# Side-chain swaps in a nanobody against a bacterial DUF3052 domain-containing protein

Target sequence: MPKPAGYSGKPLWQKLGLKPGMSCLPLNSPGPYQALVDGAQDIDFVEKGPADLVHLFCPLRADLEAGIGPALAHVSPGGMLWVSWPKKSSALFRDLTEDMLREIILPTGWVDVKVCAVDSDWSGLKFLRRKTR

Starting nanobody sequence: EVQLVESGGGLVQPGGSLRLSCAASGSTSSANLKAWYRQAPGKGRELVAGIFDSGFTLYADSVKGRFTISRDNAKNTLYLQMNSLRPEDTAVYYCAFVPLDKRTYDVETYWGQGTLVTVSS

The two are predicted to dock like this:
Amino acid sequence: MPKPAGYSGKPLWQKLGLKPGMSCLPLNSPGPYQALVDGAQDIDFVEKGPADLVHLFCPLRADLEAGIGPALAHVSPGGMLWVSWPKKSSALFRDLTEDMLREIILPTGWVDVKVCAVDSDWSGLKFLRRKTR
Amino acid sequence: EVQLVESGGGLVQPGGSLRLSCAASGSTSSANLKAWYRQAPGKGRELVAGIFDSGFTLYADSVKGRFTISRDNAKNTLYLQMNSLRPEDTAVYYCAFVPLDKRTYDVETYWGQGTLVTVSS
Repeated sequence: MPKPAGYSGKPLWQKLGLKPGMSCLPLNSPGPYQALVDGAQDIDFVEKGPADLVHLFCPLRADLEAGIGPALAHVSPGGMLWVSWPKKSSALFRDLTEDMLREIILPTGWVDVKVCAVDSDWSGLKFLRRKTR
Repeated sequence: EVQLVESGGGLVQPGGSLRLSCAASGSTSSANLKAWYRQAPGKGRELVAGIFDSGFTLYADSVKGRFTISRDNAKNTLYLQMNSLRPEDTAVYYCAFVPLDKRTYDVETYWGQGTLVTVSS
């Protein structure tokens, strides 16, 4: 039987794009964020931006609405934003869907580039600033 | 085609207030987000405030509590009330109307020509 295509066994820090020398700002993490990214080396976990990677966790649509403006402002030039929300299969799921992330974030000049599972309860969607010419 | 014209910029002292207006004309199709951006000398253009079709608003952290975005859909006009202005608010302010194609998530931003705000004593 062929294995499922496209799914990686890589550690979460690698899927997120954490690399040595980067700063990382987790926002509203449901538990110890550094445990989620265990194995990442030489990461500067900060409590205020700017940061090369900002990771915003949103249990509800209201949390995304309250958090997205500040989160975008904390991303350093050339940096990335990850937004996480509960999977529909999770007992944590309420009202925030993947499409709502796009509807709110894409008009702000950012583009989604990658989806991954964060853990059994949370999905993540990666955003980068839209390049202009 | 959509045309956006900003007005209300000028010179103001720190602590002062200004109200920016953005009049839209032409075929303005349903924009998902209407927003104010600003660009200070030597910096990139940054989002200041936005208002979605639903009425949801968002603000840059640096202006939250001081600036208020609003709209008059009947007049097709977007506003930015700027209070407690600081020298760091000095920038060219741009109006943006941002339709989103919900099937493709394509975004096309319509920009105004900008209005200069200078905050200086």

The site on this DUF3052 domain-containing protein was mostly helical, centered on the target stretch from Asp99 to Thr108, with a second patch around Glu65. That main stretch offered charged side chains (Asp99, Arg102, Glu103) next to nonpolar ones (Ile104, Leu106, Pro107).

The starting nanobody used all three CDRs. CDR1 met target Glu103, Pro107 and Thr108, CDR2 met target Ile104 and Glu65, and CDR3 lay along the target from Asp99 to Pro107. The binder's framework residues Tyr37 and Leu47 also reached target Thr108. Every structure and outcome here comes from computation, and no affinity was measured.

## Tyr105 to Ser

Swapping the binder's Tyr105 to Ser was predicted to destabilize the complex severely. This CDR3 tyrosine had hydrogen bonded to target Asp99 and rested against Arg102 and Leu106, whereas the serine candidate could not be placed reliably. Serine keeps a hydroxyl but has neither the reach nor the broad face of the ring, so lost packing was a likely cause. The starting design remained the current lead.

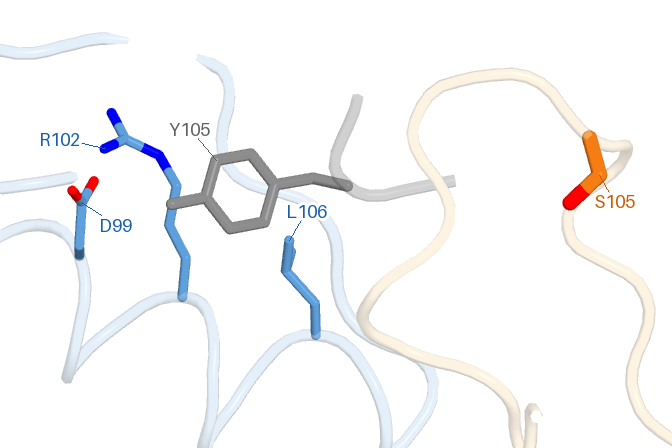
Tyr105 to Ser laid onto the earlier pose, with the old side chain gray, the new one orange, and target Asp99, Arg102 and Leu106 blue. The close-ups each come from a single predicted structure, whose polar contacts are dashed; only those that persist from model to model count as bonds in the text.

## Phe52 to Gln

In the binder's CDR2, Phe52 to Gln was computed to be strongly unfavorable. The phenyl ring had sat against target Ile104, and with glutamine no dependable binding geometry emerged. A flexible polar amide is probably a poor substitute for an aromatic face over a branched hydrocarbon. The swap was dropped.

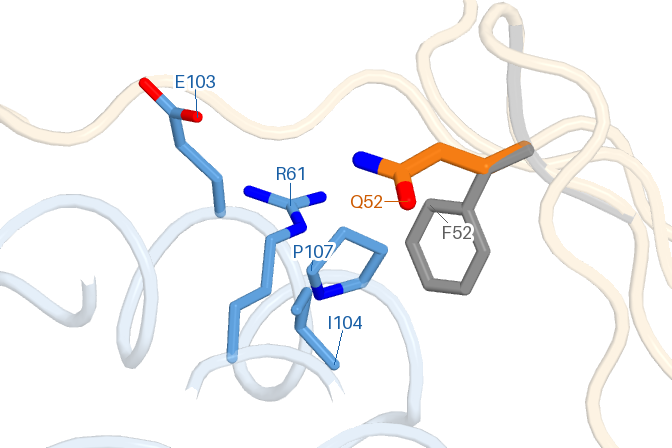
Phe52 to Gln laid onto the earlier pose, with target Arg61, Glu103, Ile104 and Pro107.

## Phe56 to Glu

The candidate carrying Phe56 to Glu, also in CDR2, was predicted to form a far less stable complex and was set aside. Binder Phe56 had leaned on target Glu65, but the new candidate's placement was uncertain. A ring can lie along the methylene groups of a glutamate, while a second carboxylate would offer less surface and might repel it.

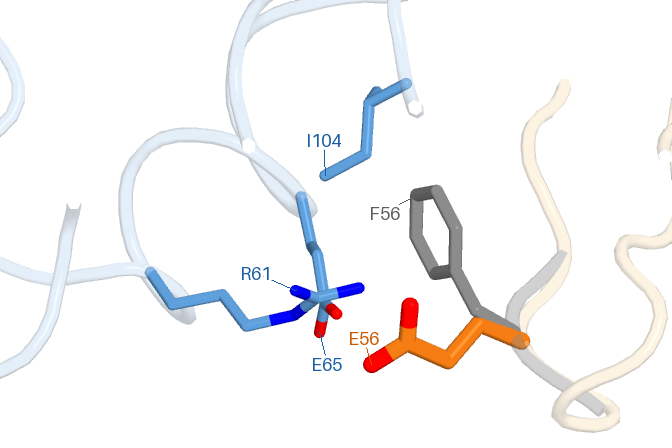
Phe56 to Glu overlaid on the earlier pose, near target Arg61, Glu65 and Ile104.

## Val98 to Met

A large predicted destabilization followed the CDR3 swap of Val98 to Met. The binder's valine had contacted target Pro107, and the methionine candidate had no trustworthy docked arrangement. Both side chains are nonpolar, which suggested a problem of shape: methionine is longer and more flexible than the compact, beta-branched valine. Valine stayed.

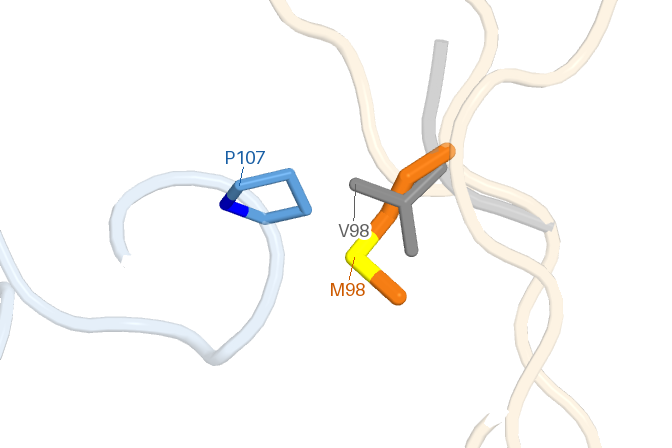
Val98 to Met laid onto the earlier pose, beside target Pro107.

## Leu33 to Phe

Changing Leu33 to Phe in CDR1 was computed to be unfavorable, though less so than the preceding swaps. The binder's leucine had nestled against target Pro107 and Thr108. With phenylalanine, the model was too uncertain to assign contacts. The rigid, wider ring may have fitted this spot poorly despite keeping it hydrophobic, and the current lead was unchanged.

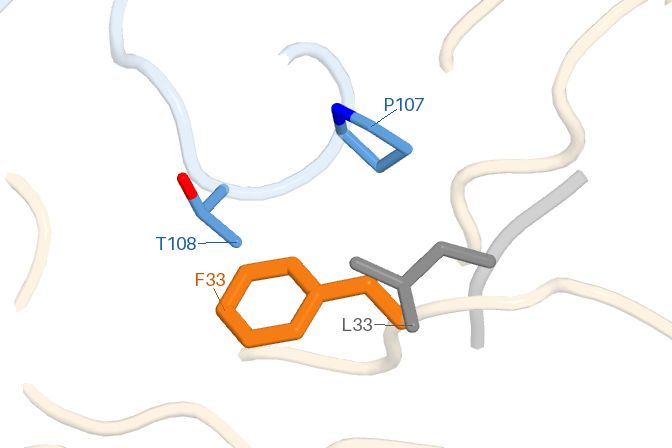
Leu33 to Phe, with target Pro107 and Thr108.

## Phe52 to Arg

Binder Phe52 to Arg was predicted to destabilize the complex greatly and was not kept. Where phenylalanine had covered target Ile104, arginine left the nanobody without a convincing position. Arginine is large, so size alone did not appear to be enough. Together with the glutamine result, this pointed to a need for a nonpolar or aromatic surface at this CDR2 position.

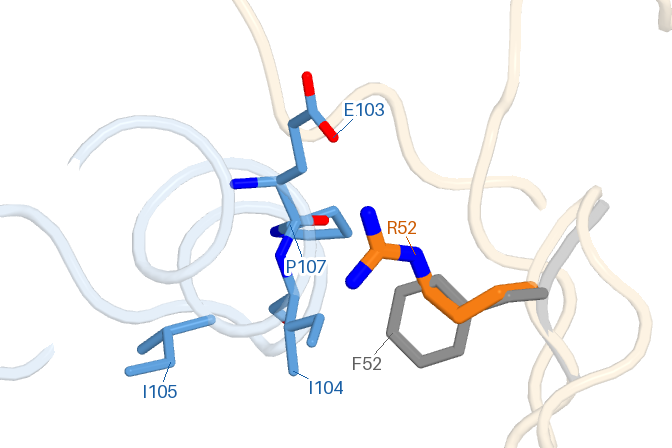
Phe52 to Arg overlaid on the earlier pose, with target Glu103, Ile104, Ile105 and Pro107.

## Asn32 to His

In CDR1, Asn32 to His was computed to be favorable. The binder's asparagine had hydrogen bonded to the backbone of target Glu103. Histidine preserved that bond and also touched target Pro107, as did binder Val107 from CDR3.

An imidazole can hydrogen bond much as an amide does while adding a flat surface, which plausibly explained the gain. This candidate became the current lead.

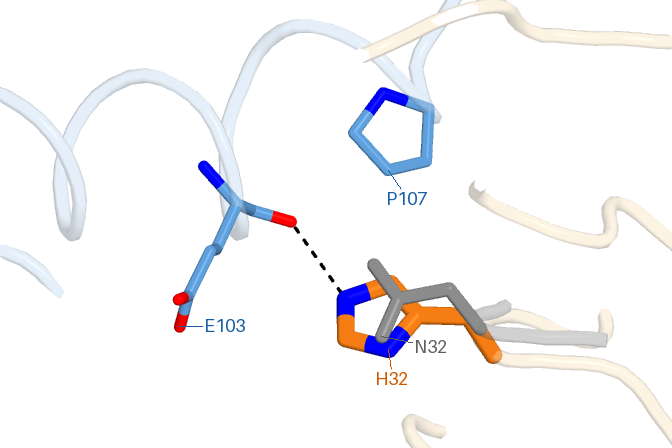
Asn32 to His, with target Glu103 and Pro107.

## Phe52 to Trp

Made alongside His32, the binder swap of Phe52 to Trp was predicted to stabilize the complex. Tryptophan retained the contact with target Ile104, extended to Thr108, and hydrogen bonded to the target backbone at Glu103 and Ile104. Binder His32 shifted its packing from target Pro107 to Glu103, and a contact between binder Asp61 and target Pro70 disappeared.

Indole combines an aromatic face with an NH donor. Glutamine and arginine also carry donors, so the likely lesson was that hydrogen bonding helped here when the ring was preserved. Trp52 was carried forward with His32.

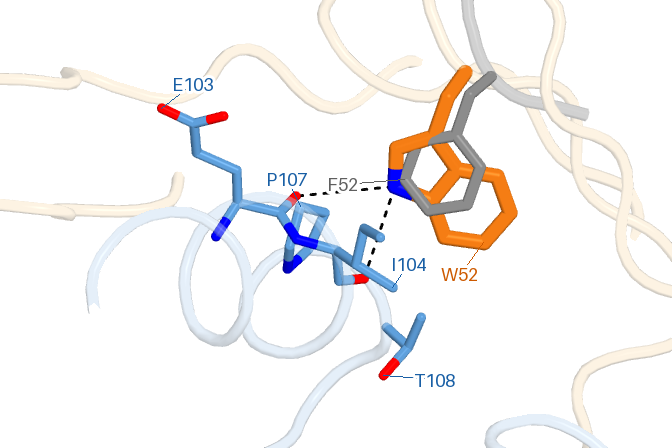
Phe52 to Trp, with target Glu103, Ile104, Pro107 and Thr108.

## Leu33 to Asp

The CDR1 swap of Leu33 to Asp was computed to be highly unfavorable. In the current lead, leucine still lay against target Pro107 and Thr108, but the aspartate candidate yielded no reliable complex. Burying a carboxylate against proline would cost hydration without supplying a charge partner, a reasonable explanation for the loss. Leucine was retained.

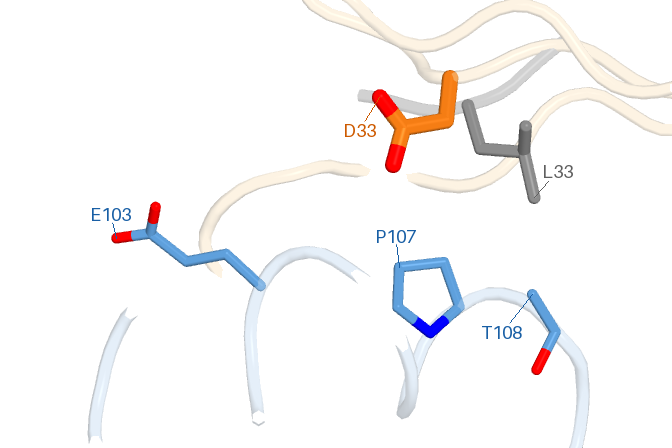
Leu33 to Asp laid onto the earlier pose, near target Glu103, Pro107 and Thr108.

## Tyr105 to Trp

Swapping the binder's Tyr105 to Trp was predicted to make the complex more stable. By this stage the tyrosine packed against target Asp99, Arg102 and Leu106 without its original hydrogen bond. Tryptophan held those contacts and reached target Glu103 too, while binder Lys102 gained a salt bridge to that same glutamate.

Read beside the serine result, this suggested that broad ring coverage mattered more than a hydroxyl, although the new salt bridge may have contributed. The current lead now carried His32, Trp52 and Trp105.

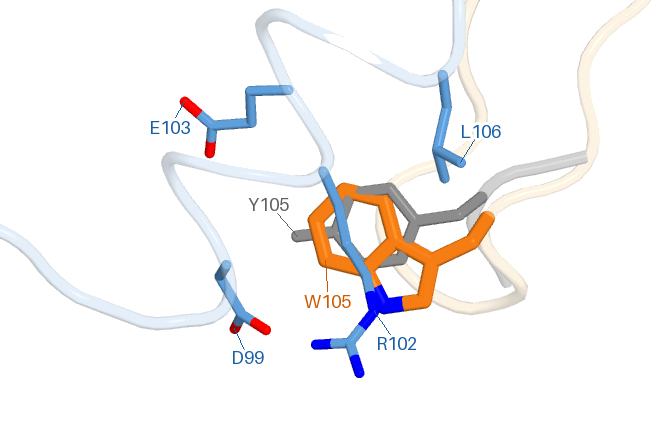
Tyr105 to Trp, with target Asp99, Arg102, Glu103 and Leu106.

## Val98 to Leu

Val98 to Leu in CDR3 was computed to be strongly unfavorable and was discarded. Although larger than valine, leucine only grazed target Pro107. Across the interface, binder Phe56 picked up target Ile68 while binder Leu58 lost target Gly69, hinting at a shift in how the nanobody sat. As with methionine, a longer side chain seemed unable to reproduce valine's close fit.

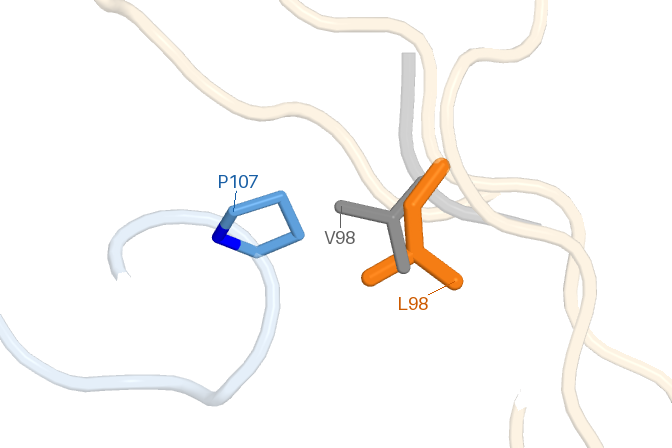
Val98 to Leu, beside target Pro107.

## Thr109 to Asp

The binder swap of Thr109 to Asp was predicted to destabilize the complex sharply. Neither residue at this CDR3 position made a persistent contact with the target, yet the candidate adopted a different pose. Direct contacts did not explain the result. An effect on the loop's conformation was possible but unproven, and threonine stayed.

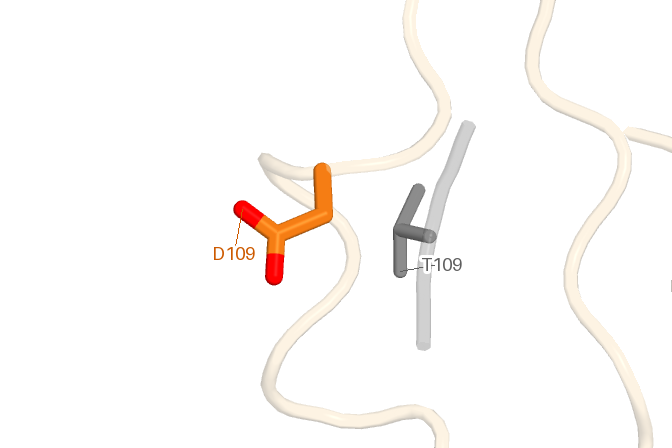
Thr109 to Asp with the old binder laid onto the new pose, and no target residue close enough to be drawn.

## Lys102 to Arg

Changing the binder's Lys102 to Arg was computed to be essentially neutral. Like lysine, arginine lay against target Glu103 and formed a salt bridge with it. Either positive group apparently served this CDR3 position, with no evident benefit from the larger guanidinium. The current lead kept lysine.

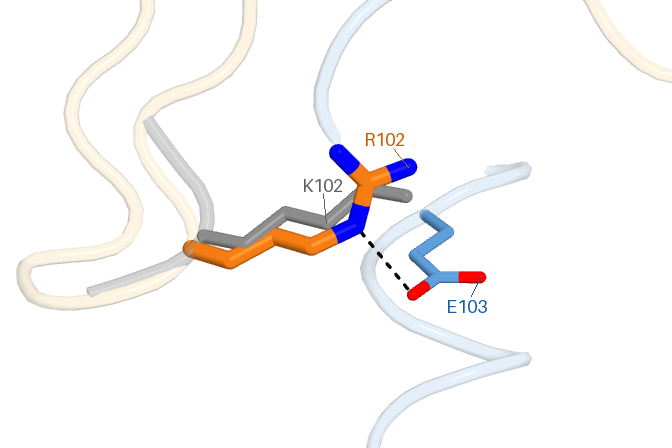
Binder Lys102 to Arg, beside target Glu103.

## Leu33 to Asn

For Leu33 to Asn in CDR1, the prediction was a much less stable complex. The current lead's leucine rested on target Pro107, whereas the asparagine candidate could not be positioned with confidence and was dropped. Because asparagine is neutral, charge alone was unlikely to explain the earlier aspartate result. Both probably lacked the hydrocarbon surface that leucine presented to the proline ring.

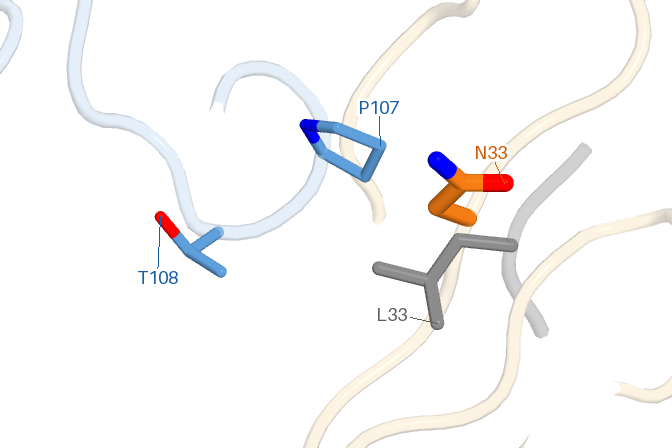
Leu33 to Asn, with target Pro107 and Thr108.

## Phe56 to Arg

In CDR2, Phe56 to Arg was computed to be very unfavorable. Arginine maintained the packing against target Glu65 and added a salt bridge to it. Binder Leu33 and Leu47 also regained contact with target Thr108, and binder Tyr37 recovered a hydrogen bond to that residue's backbone.

However, binder Trp52 lost both its hydrogen bond to the target Glu103 backbone and its contact with Thr108. Disturbing that tryptophan, or simply giving up the phenyl ring, may have outweighed the new charge pair. With either charge faring badly here, phenylalanine remained.

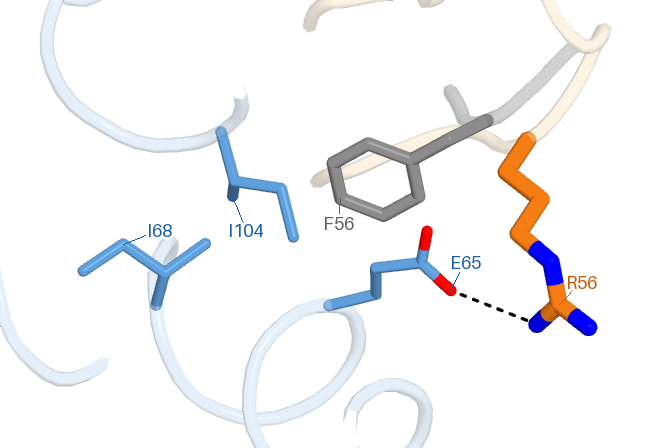
Phe56 to Arg, with target Glu65, Ile68 and Ile104.

## Leu100 to Thr

The candidate with Leu100 to Thr in CDR3 was predicted to destabilize the complex heavily and was not carried forward. The binder's leucine had lain along target Glu103, and with threonine no well-supported pose was found. The shorter, more polar side chain probably could not cover the glutamate's aliphatic portion as leucine had.

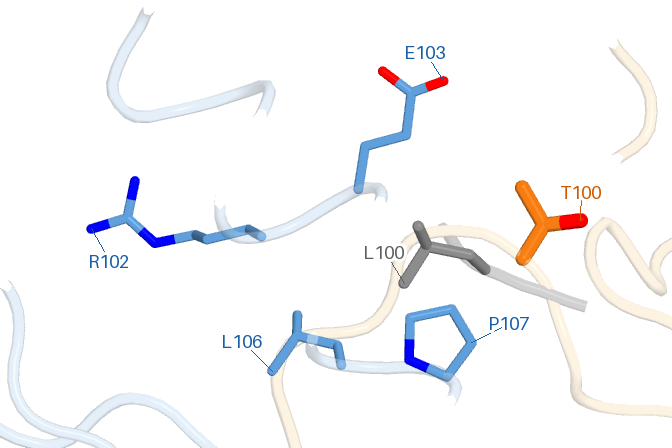
Leu100 to Thr, with target Arg102, Glu103, Leu106 and Pro107.

## Leu58 to Phe

Binder Leu58 to Phe, in CDR2, was computed to be unfavorable by a wide margin, so leucine was kept. Both side chains contacted target Gly69, and binder Leu47 gained a contact with target Thr108. Nothing in those contacts accounted for so large a loss, though a rigid ring might sit less comfortably against the helix backbone.

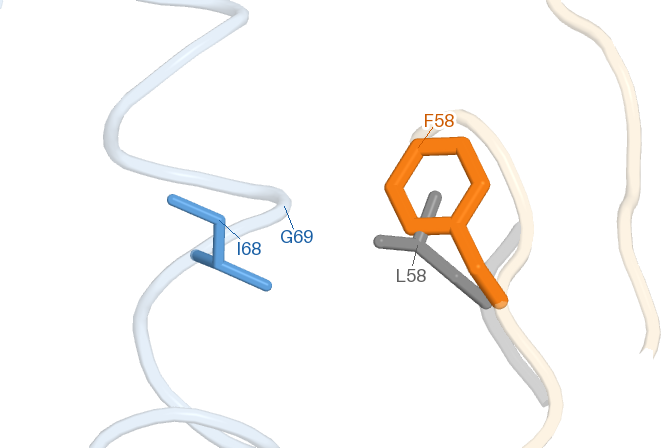
Leu58 to Phe, with target Ile68 and Gly69.

## The design with Asn32 to His, Phe52 to Trp and Tyr105 to Trp

The best design overall combined these three binder swaps, one in each CDR, and was computed to be far more favorable than the start. Its interface was predicted with confidence.

Final nanobody sequence: EVQLVESGGGLVQPGGSLRLSCAASGSTSSAHLKAWYRQAPGKGRELVAGIWDSGFTLYADSVKGRFTISRDNAKNTLYLQMNSLRPEDTAVYYCAFVPLDKRTWDVETYWGQGTLVTVSS

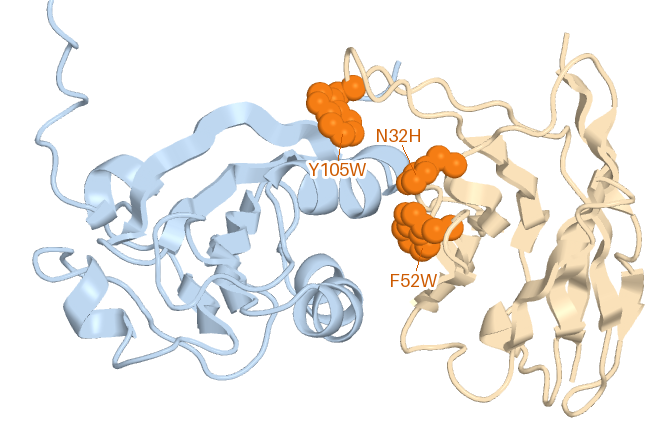
The whole final complex, with the target pale blue, the binder pale orange, and the changed side chains His32, Trp52 and Trp105 as orange spheres.

## What this target wants from a binder

The predictions favored rings laid over the target stretch from Asp99 to Thr108. At binder position 52, that meant tryptophan covering target Ile104 and Thr108 while hydrogen bonding to the backbone. At binder position 105 it meant tryptophan spanning target Asp99, Arg102, Glu103 and Leu106. Target Glu103 was a hub, taking a backbone hydrogen bond from binder His32 and a salt bridge from binder position 102, where lysine and arginine did about equally well.

Around that core, the models preferred the existing nonpolar side chains to every replacement tried: binder Leu33 and Val98 on target Pro107, binder Leu100 on target Glu103, binder Phe56 on target Glu65, and binder Leu58 on target Gly69.

On the binder, the predictions argued against removing the rings at 52, 56 and 105, putting polar residues at 33 or 100, adding bulk at 33, 58 or 98, and placing aspartate at 109. Extra size was predicted to help where it preserved an existing contact and extended it with a well-placed ring, while a new salt bridge did not make up for a lost aromatic side chain.